# Designing a minibinder against MraZ

A glutamate sits among the hydrophobic side chains of one face of MraZ, a transcriptional regulator, here from the Patescibacteria group. A 63-residue minibinder starts with its second helix lying against this glutamate and its third helix at the edge of the site. All structures and binding effects described here are computed, not measured.

Target sequence: MFLGTYCPNLIGKGRIALPKKIREQLVSNKIVLTVGFEKCIFGFDEKDWEEIVKPELSRPFFSDAEGRDLRRKMCMEAMVIKLGAQGRIVIPEAMMEYAGIKDKLTLIGAGDHFEIWENSRWVEYKKKIEKENI

Starting binder: SEEYFLEAVNDPEKAFFLSISLRLRARRGGRRIKRLLRRYDRALERGDKRRAARVAYRMVRSV

Structure prediction before any mutation:
Amino acid sequence: MFLGTYCPNLIGKGRIALPKKIREQLVSNKIVLTVGFEKCIFGFDEKDWEEIVKPELSRPFFSDAEGRDLRRKMCMEAMVIKLGAQGRIVIPEAMMEYAGIKDKLTLIGAGDHFEIWENSRWVEYKKKIEKENI
Amino acid sequence: SEEYFLEAVNDPEKAFFLSISLRLRARRGGRRIKRLLRRYDRALERGDKRRAARVAYRMVRSV
């Protein structure tokens, strides 16, 4: 289960070290990154992607026009990323641009996946969800 | 809450992630959770979004 909020440093162009608490929850040495619905980046353990996410995208519920559009978006942008030393990953530049990430990012555990956000977008989104829970 | 799940099943993007969460939970769970997942899927196939939301809420609260 992916938990917590982290602000890892960008070490280079798109390079971060996955937080230890996130890395410890991975079963494989690979992750899948794809575009998120709130202009963020979603991250999955590769095993969960292969066993749960991909089959779900093929279910009859997602076979109508709306479901096919969702499948295209998720699959078209998905990339398998190998973990390097100490959990280092390279975030593809296209995903960095999609998420609007230039120099500060926030990585969150979202239970069954993790998410990578531009820092100010995360602050705004968190304010929104706290307001809705009042 | 059940209202949160009802909102989720009515939004294709939220429904997608809810389904992923429920399937991961069922993979770790016993026969009861797996049976609830089948009921969730059947409710969605019938268009019964309120029933799907109640089943999803039960699955999340079930431990």

Each round makes substitutions in the parent sequence, meaning the best binder so far.

1. On the binder's second helix, E13 touches target F37, F17 meets target F37, F42, F44 and H113, and S19 hydrogen-bonds to that target glutamate, E56. Could E13L/F17W/S19D give the binder a tighter hold? No, a looser hold is predicted. No reliable pose emerges, though aspartate beside target E56 may cause repulsion.

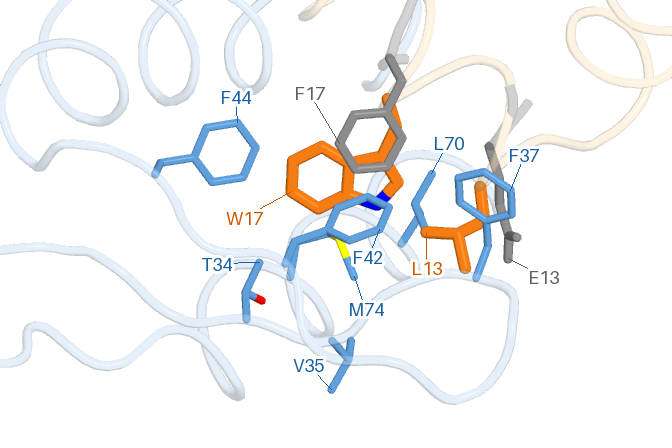
E13L and F17W near target F37, F42 and F44, with old side chains gray, new ones orange and target residues blue. Here and below, any dashes link polar atoms that lie close in one sampled model; the description keeps to bonds found in a majority of the models.

2. Binder F16 lies among target F37, V53, E56, L57, F62, L70 and M74, beside binder F17 and its aromatic partners. In what direction, if any, would F16Y/F17H move binding? Sharply downward, by prediction. The binder cannot be placed with confidence; perhaps these largely hydrophobic surroundings offer the added polar groups no partners.

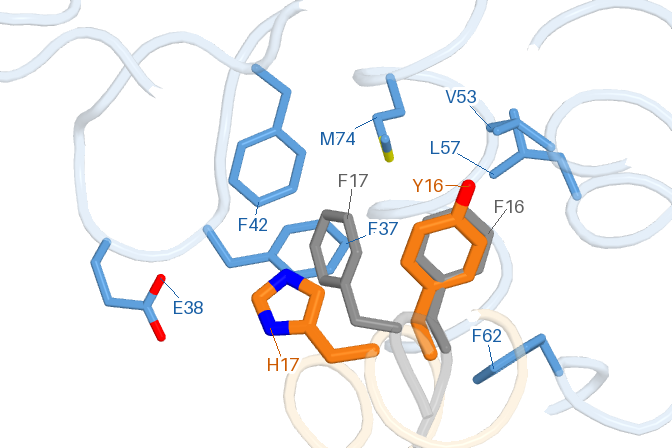
F16Y/F17H near target F37, F42, L57 and F62.

3. Binder P12 touches only target E66, while binder F17 rests on the aromatic patch. If the parent sequence acquires P12V/F17M, which way would binding move? Upward, the prediction says, so both are kept. V12 reaches target F62 and L70 as well as E66, M17 retains target F37, F42 and H113, and binder E13 gains a salt bridge to target K73. Broader hydrophobic packing may help, but neither substitution is tested alone.

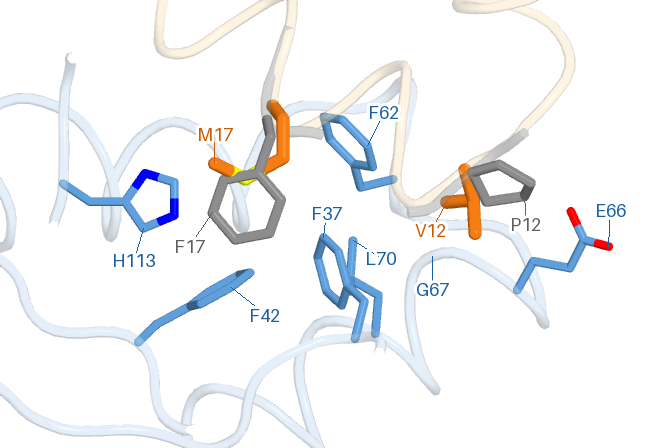
P12V/F17M near target F37, F42, F62 and L70.

4. Binder V12 now sits against target F62, E66 and L70. Could V12M tighten the hold? No, the modelled hold stays similar, and valine remains. Methionine adds only target G67, suggesting that valine already covers the useful surface.

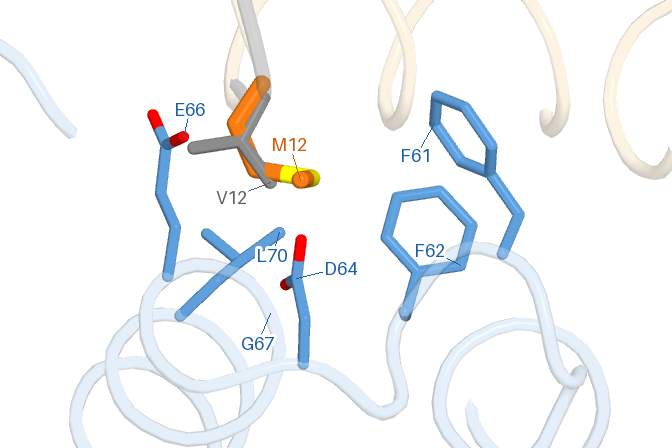
V12M near target F62, E66, G67 and L70.

5. Binder F16 fills the hollow lined by target L57, F62, L70 and M74, and binder S19 bonds to target E56. Where, if anywhere, would F16S/S19H move binding? Far downward, as computed. No dependable pose results. Emptying the hydrophobic hollow is a plausible cause, although the histidine may contribute.

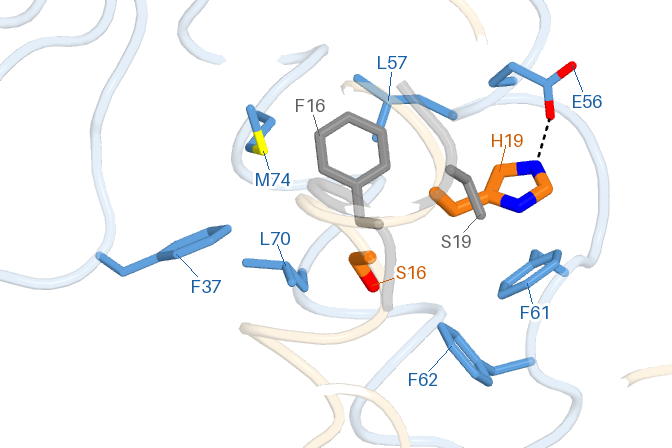
F16S/S19H near target E56, L57, F62 and M74.

6. Binder E45, on the third helix, has no lasting contact with the target. Suppose the parent sequence acquires E45L: which way would binding go? Probably nowhere; the prediction is flat, and the substitution is dropped. Leucine touches target P60, apparently too small a gain to matter.

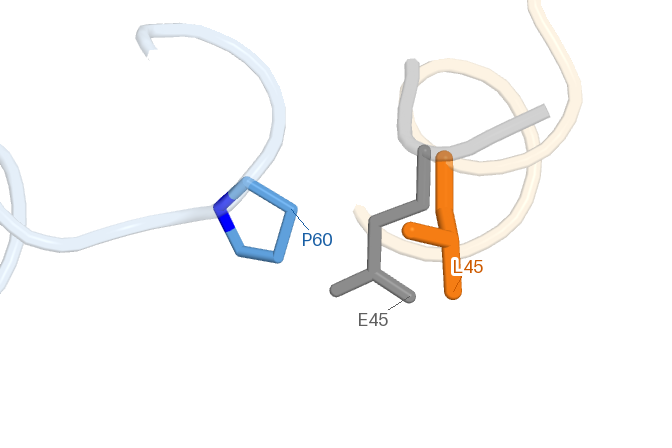
E45L beside target P60.

7. Binder I20, on the second helix, nestles against target I52, V53 and E56. Could I20K strengthen the hold? No, it is expected to loosen. Lysine touches target F44 and forms a salt bridge with target D112, but gives up the original contacts. The new charge pair probably cannot repay the lost hydrophobic packing.

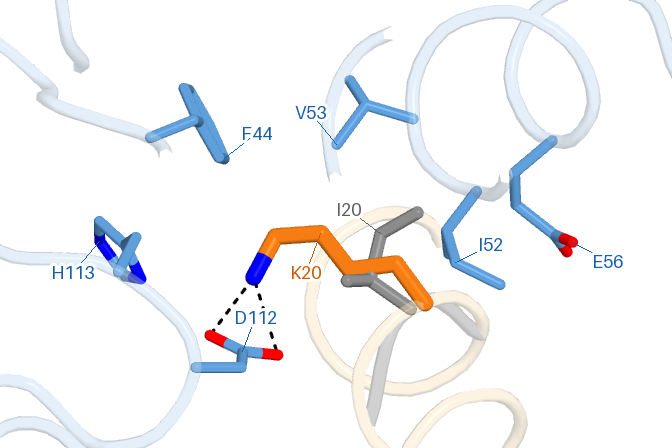
I20K near target F44, I52, V53 and D112.

8. Binder I20 and R23 both touch target I52 and E56, with R23 forming a salt bridge to E56 and lying against target R59. In what direction would I20M/R23H move binding, if at all? Downward, by prediction. M20 contacts target F44 and V53, H23 trades the salt bridge for a hydrogen bond, and binder S19 loses target E56. Weaker engagement of that glutamate may explain the decline.

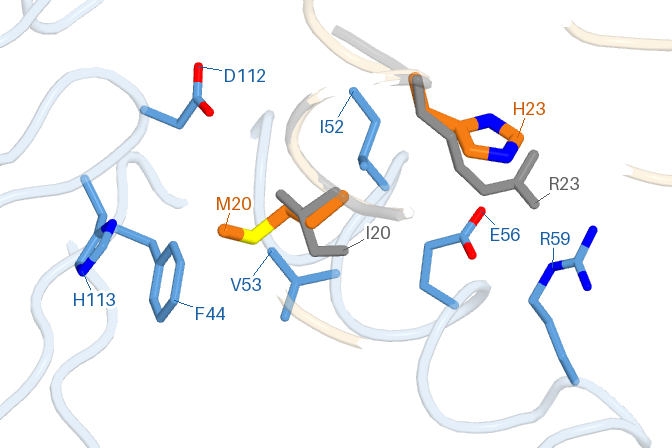
I20M/R23H near target F44, I52, V53 and E56.

9. Binder E45 still lacks a steady partner. If the parent sequence takes on E45D, which way would binding move? Most likely nowhere: computed binding is about the same, so E45 stays. Aspartate forms a salt bridge with target R59, touches target P60 and hydrogen-bonds to the backbone of target F61. The cost of shedding water may cancel these gains.

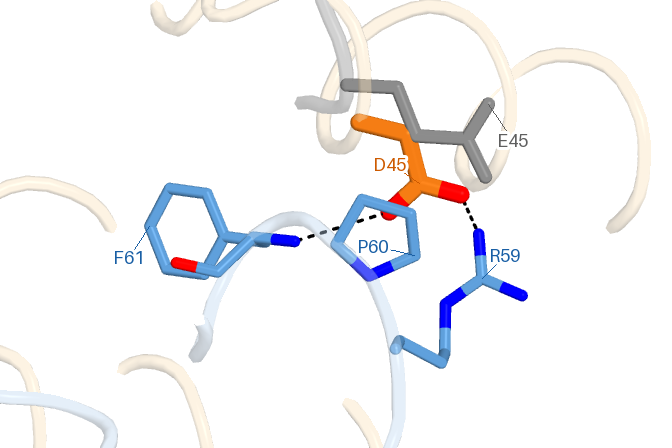
E45D near target R59, P60 and F61.

10. Binder E13 leans on target F37 and pairs with target K73. Could E13W give a tighter hold? No, the modelled hold is looser. Tryptophan spreads over target G36, F37, F42, L70 and M74, but the salt bridge disappears and binder M17 loses target F37. The large ring may crowd its neighbor.

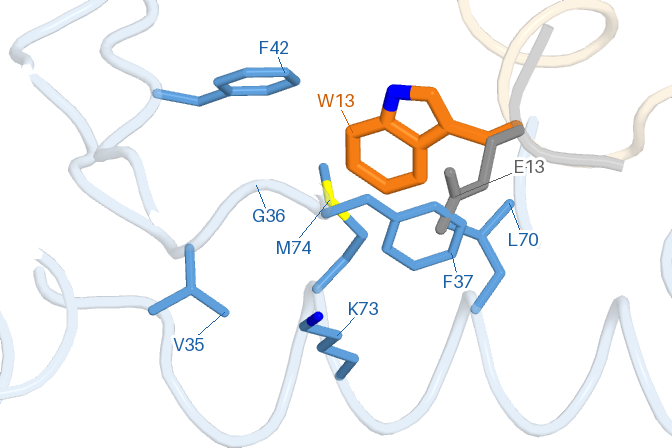
E13W near target F37, F42, K73 and M74.

11. Binder S19 hydrogen-bonds to target E56. In what direction, if any, would S19N move binding? Upward in the prediction, and N19 joins the parent sequence. The hydrogen bond persists, while binder F16 exchanges contact with target E56 for target F37. The longer amide may reach the glutamate more comfortably, though the contacts do not settle this.

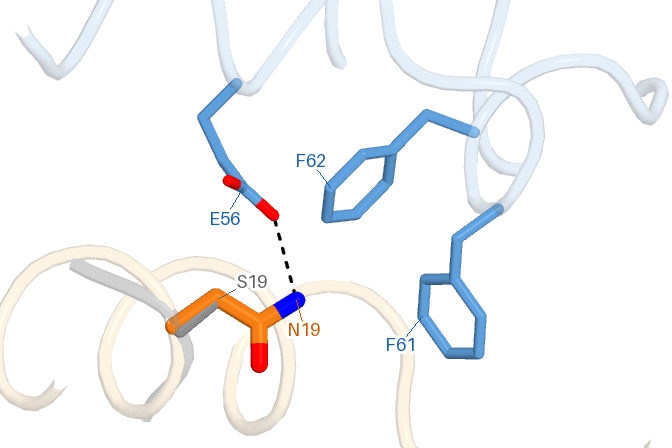
S19N near target E56, F61 and F62.

12. Binder L24, farther along the second helix, touches target I52 and D112. Were the parent sequence to acquire L24M, where would binding go? Upward, as computed, so M24 is carried forward. It adds target D48, while binder R27 reaches target I52 and binder R28 pairs with target D112. A flexible, uncharged chain may let these arginines settle into place.

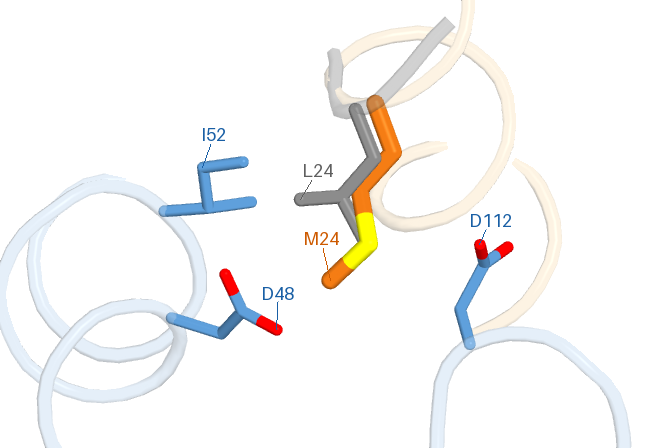
L24M near target D48, I52 and D112.

13. Binder E13 touches target F37, and binder F16 occupies the hydrophobic hollow. Could E13R/F16W tighten the hold? No, a looser hold is predicted. R13 brings positive charge close to target K73, and W16 gains target F42 as binder M17 loses it. Repulsion, crowding or both could be responsible.

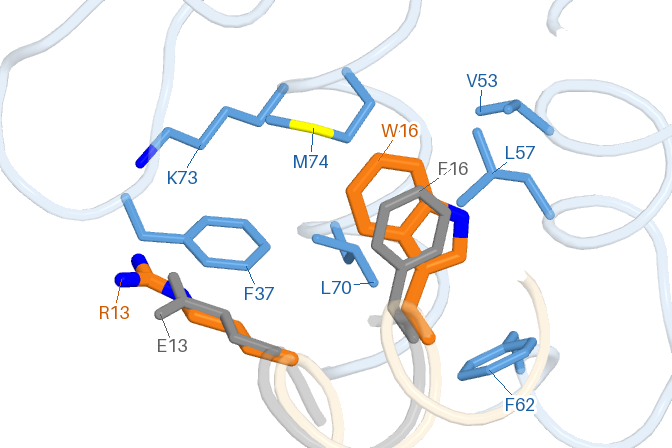
E13R/F16W near target F37, F62, K73 and M74.

14. Binder N19 bonds to target E56, and binder M24 lies against target D48, I52 and D112. Which way, if any, would N19A/M24R shift binding? Steeply downward, by prediction. Alanine loses the hydrogen bond. R24 forms salt bridges with target D48 and D112, but binder R27 and R28 lose theirs to those residues, so it seems merely to displace its neighbors.

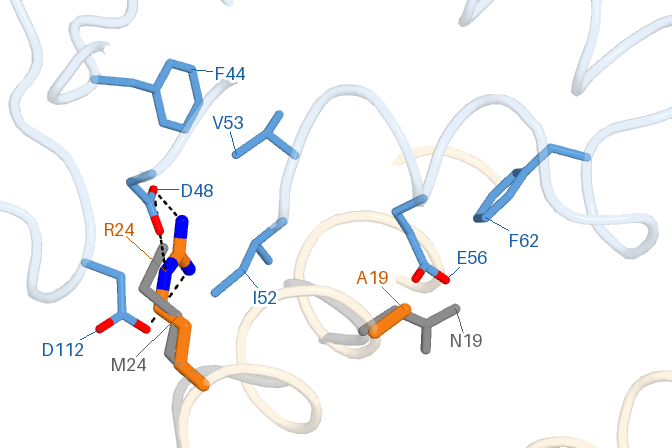
N19A/M24R near target D48, I52, E56 and D112.

15. Binder A15 touches target F61, binder F16 sits in the hollow, and binder E45 has no stable contact. If the parent sequence acquires A15L/F16L/E45M, which way would binding move? Upward, the prediction says, and all three are kept. L15 meets target F62, L16 retains target L57, F62, L70 and M74, and M45 covers target P60 and F61. Binder D41 swaps its salt bridge to target R59 for contact with target F61. Fuller coverage of this target loop may be the benefit, though no single substitution can be credited.

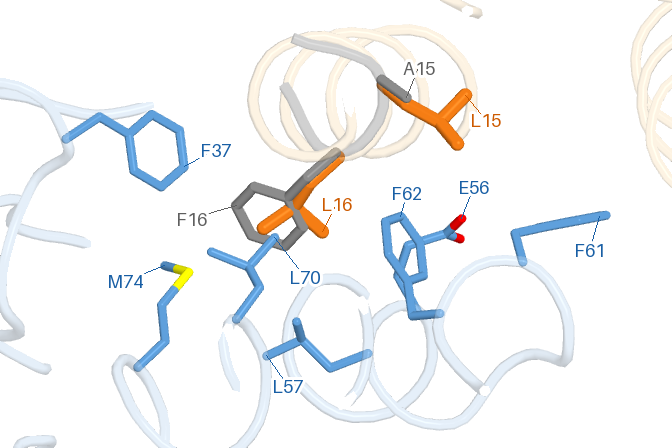
A15L and F16L near target L57, F61, F62 and L70.

16. Binder R23 touches target I52 and forms a salt bridge with target E56, close to the like charge of target R59. Could R23W give a firmer hold? No, the computed hold is looser. Tryptophan keeps target I52 and hydrogen-bonds to target E56, and binder D41 returns from target F61 to R59. Arginine's salt bridge seems worth the nearby repulsion.

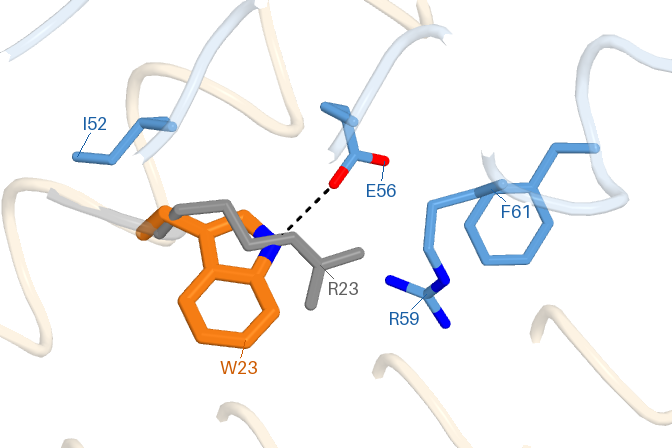
R23W near target I52, E56 and R59.

17. Binder L16 occupies the hollow, binder N19 bonds to target E56, and binder M24 touches target D48, I52 and D112. In what direction, if any, would L16F/N19S/M24R move binding? Far downward, as modelled. F16 and S19 make much the same contacts as they do earlier, while R24 again takes target D48 and D112 from binder R27 and R28. The echo of round 14 casts suspicion on R24, although both rounds also remove N19.

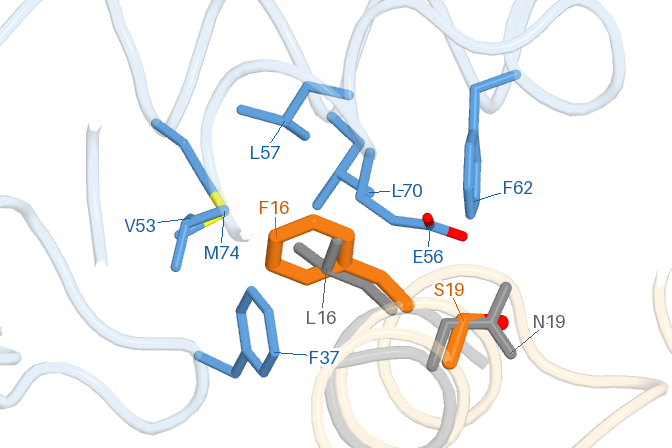
L16F and N19S near target E56, L57, F62 and M74.

The best design is the one from round 15. It carries P12V/A15L/F16L/F17M/S19N/L24M/E45M, has a confidently modelled interface, and is predicted to bind far better than the start.

Final binder: SEEYFLEAVNDVEKLLMLNISLRMRARRGGRRIKRLLRRYDRALMRGDKRRAARVAYRMVRSV

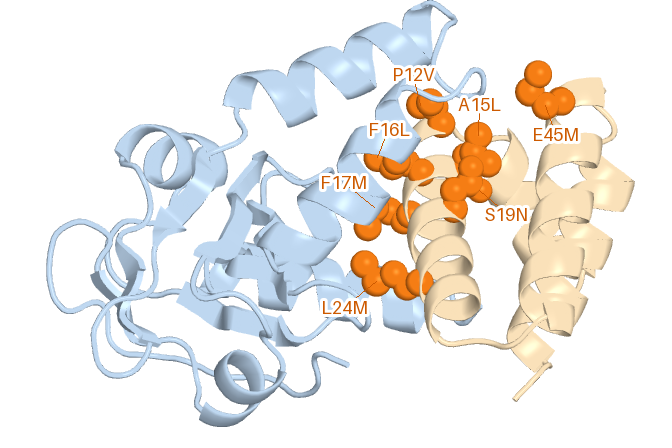
The whole final complex, with the target pale blue, the binder pale orange and side chains that differ from the start as orange spheres.

The predictions favor a second helix bearing medium-sized hydrophobic side chains. Binder V12, L15 and L16 gather around target F62 and the adjoining hollow, binder M17 meets target F37 and F42, and binder I20 and M24 cover target I52. Polar partners flank this strip: binder N19 and R23 for target E56, binder R27 for target D48 and E51, and binder S21 and R28 for target D112. Of the retained substitutions, only S19N and L24M show a predicted benefit alone. On the third helix, position 45 tolerates both acidic and hydrophobic residues.

The predictions disfavor tryptophan at binder positions 13 and 23 and lysine at 20. Less certainly, since they appear only in combinations, they also disfavor polar or oversized residues at 16 and 17, aspartate, histidine or alanine at 19, and arginine at 13 or 24. Above all, they discourage new contacts that come at the expense of existing packing or salt bridges.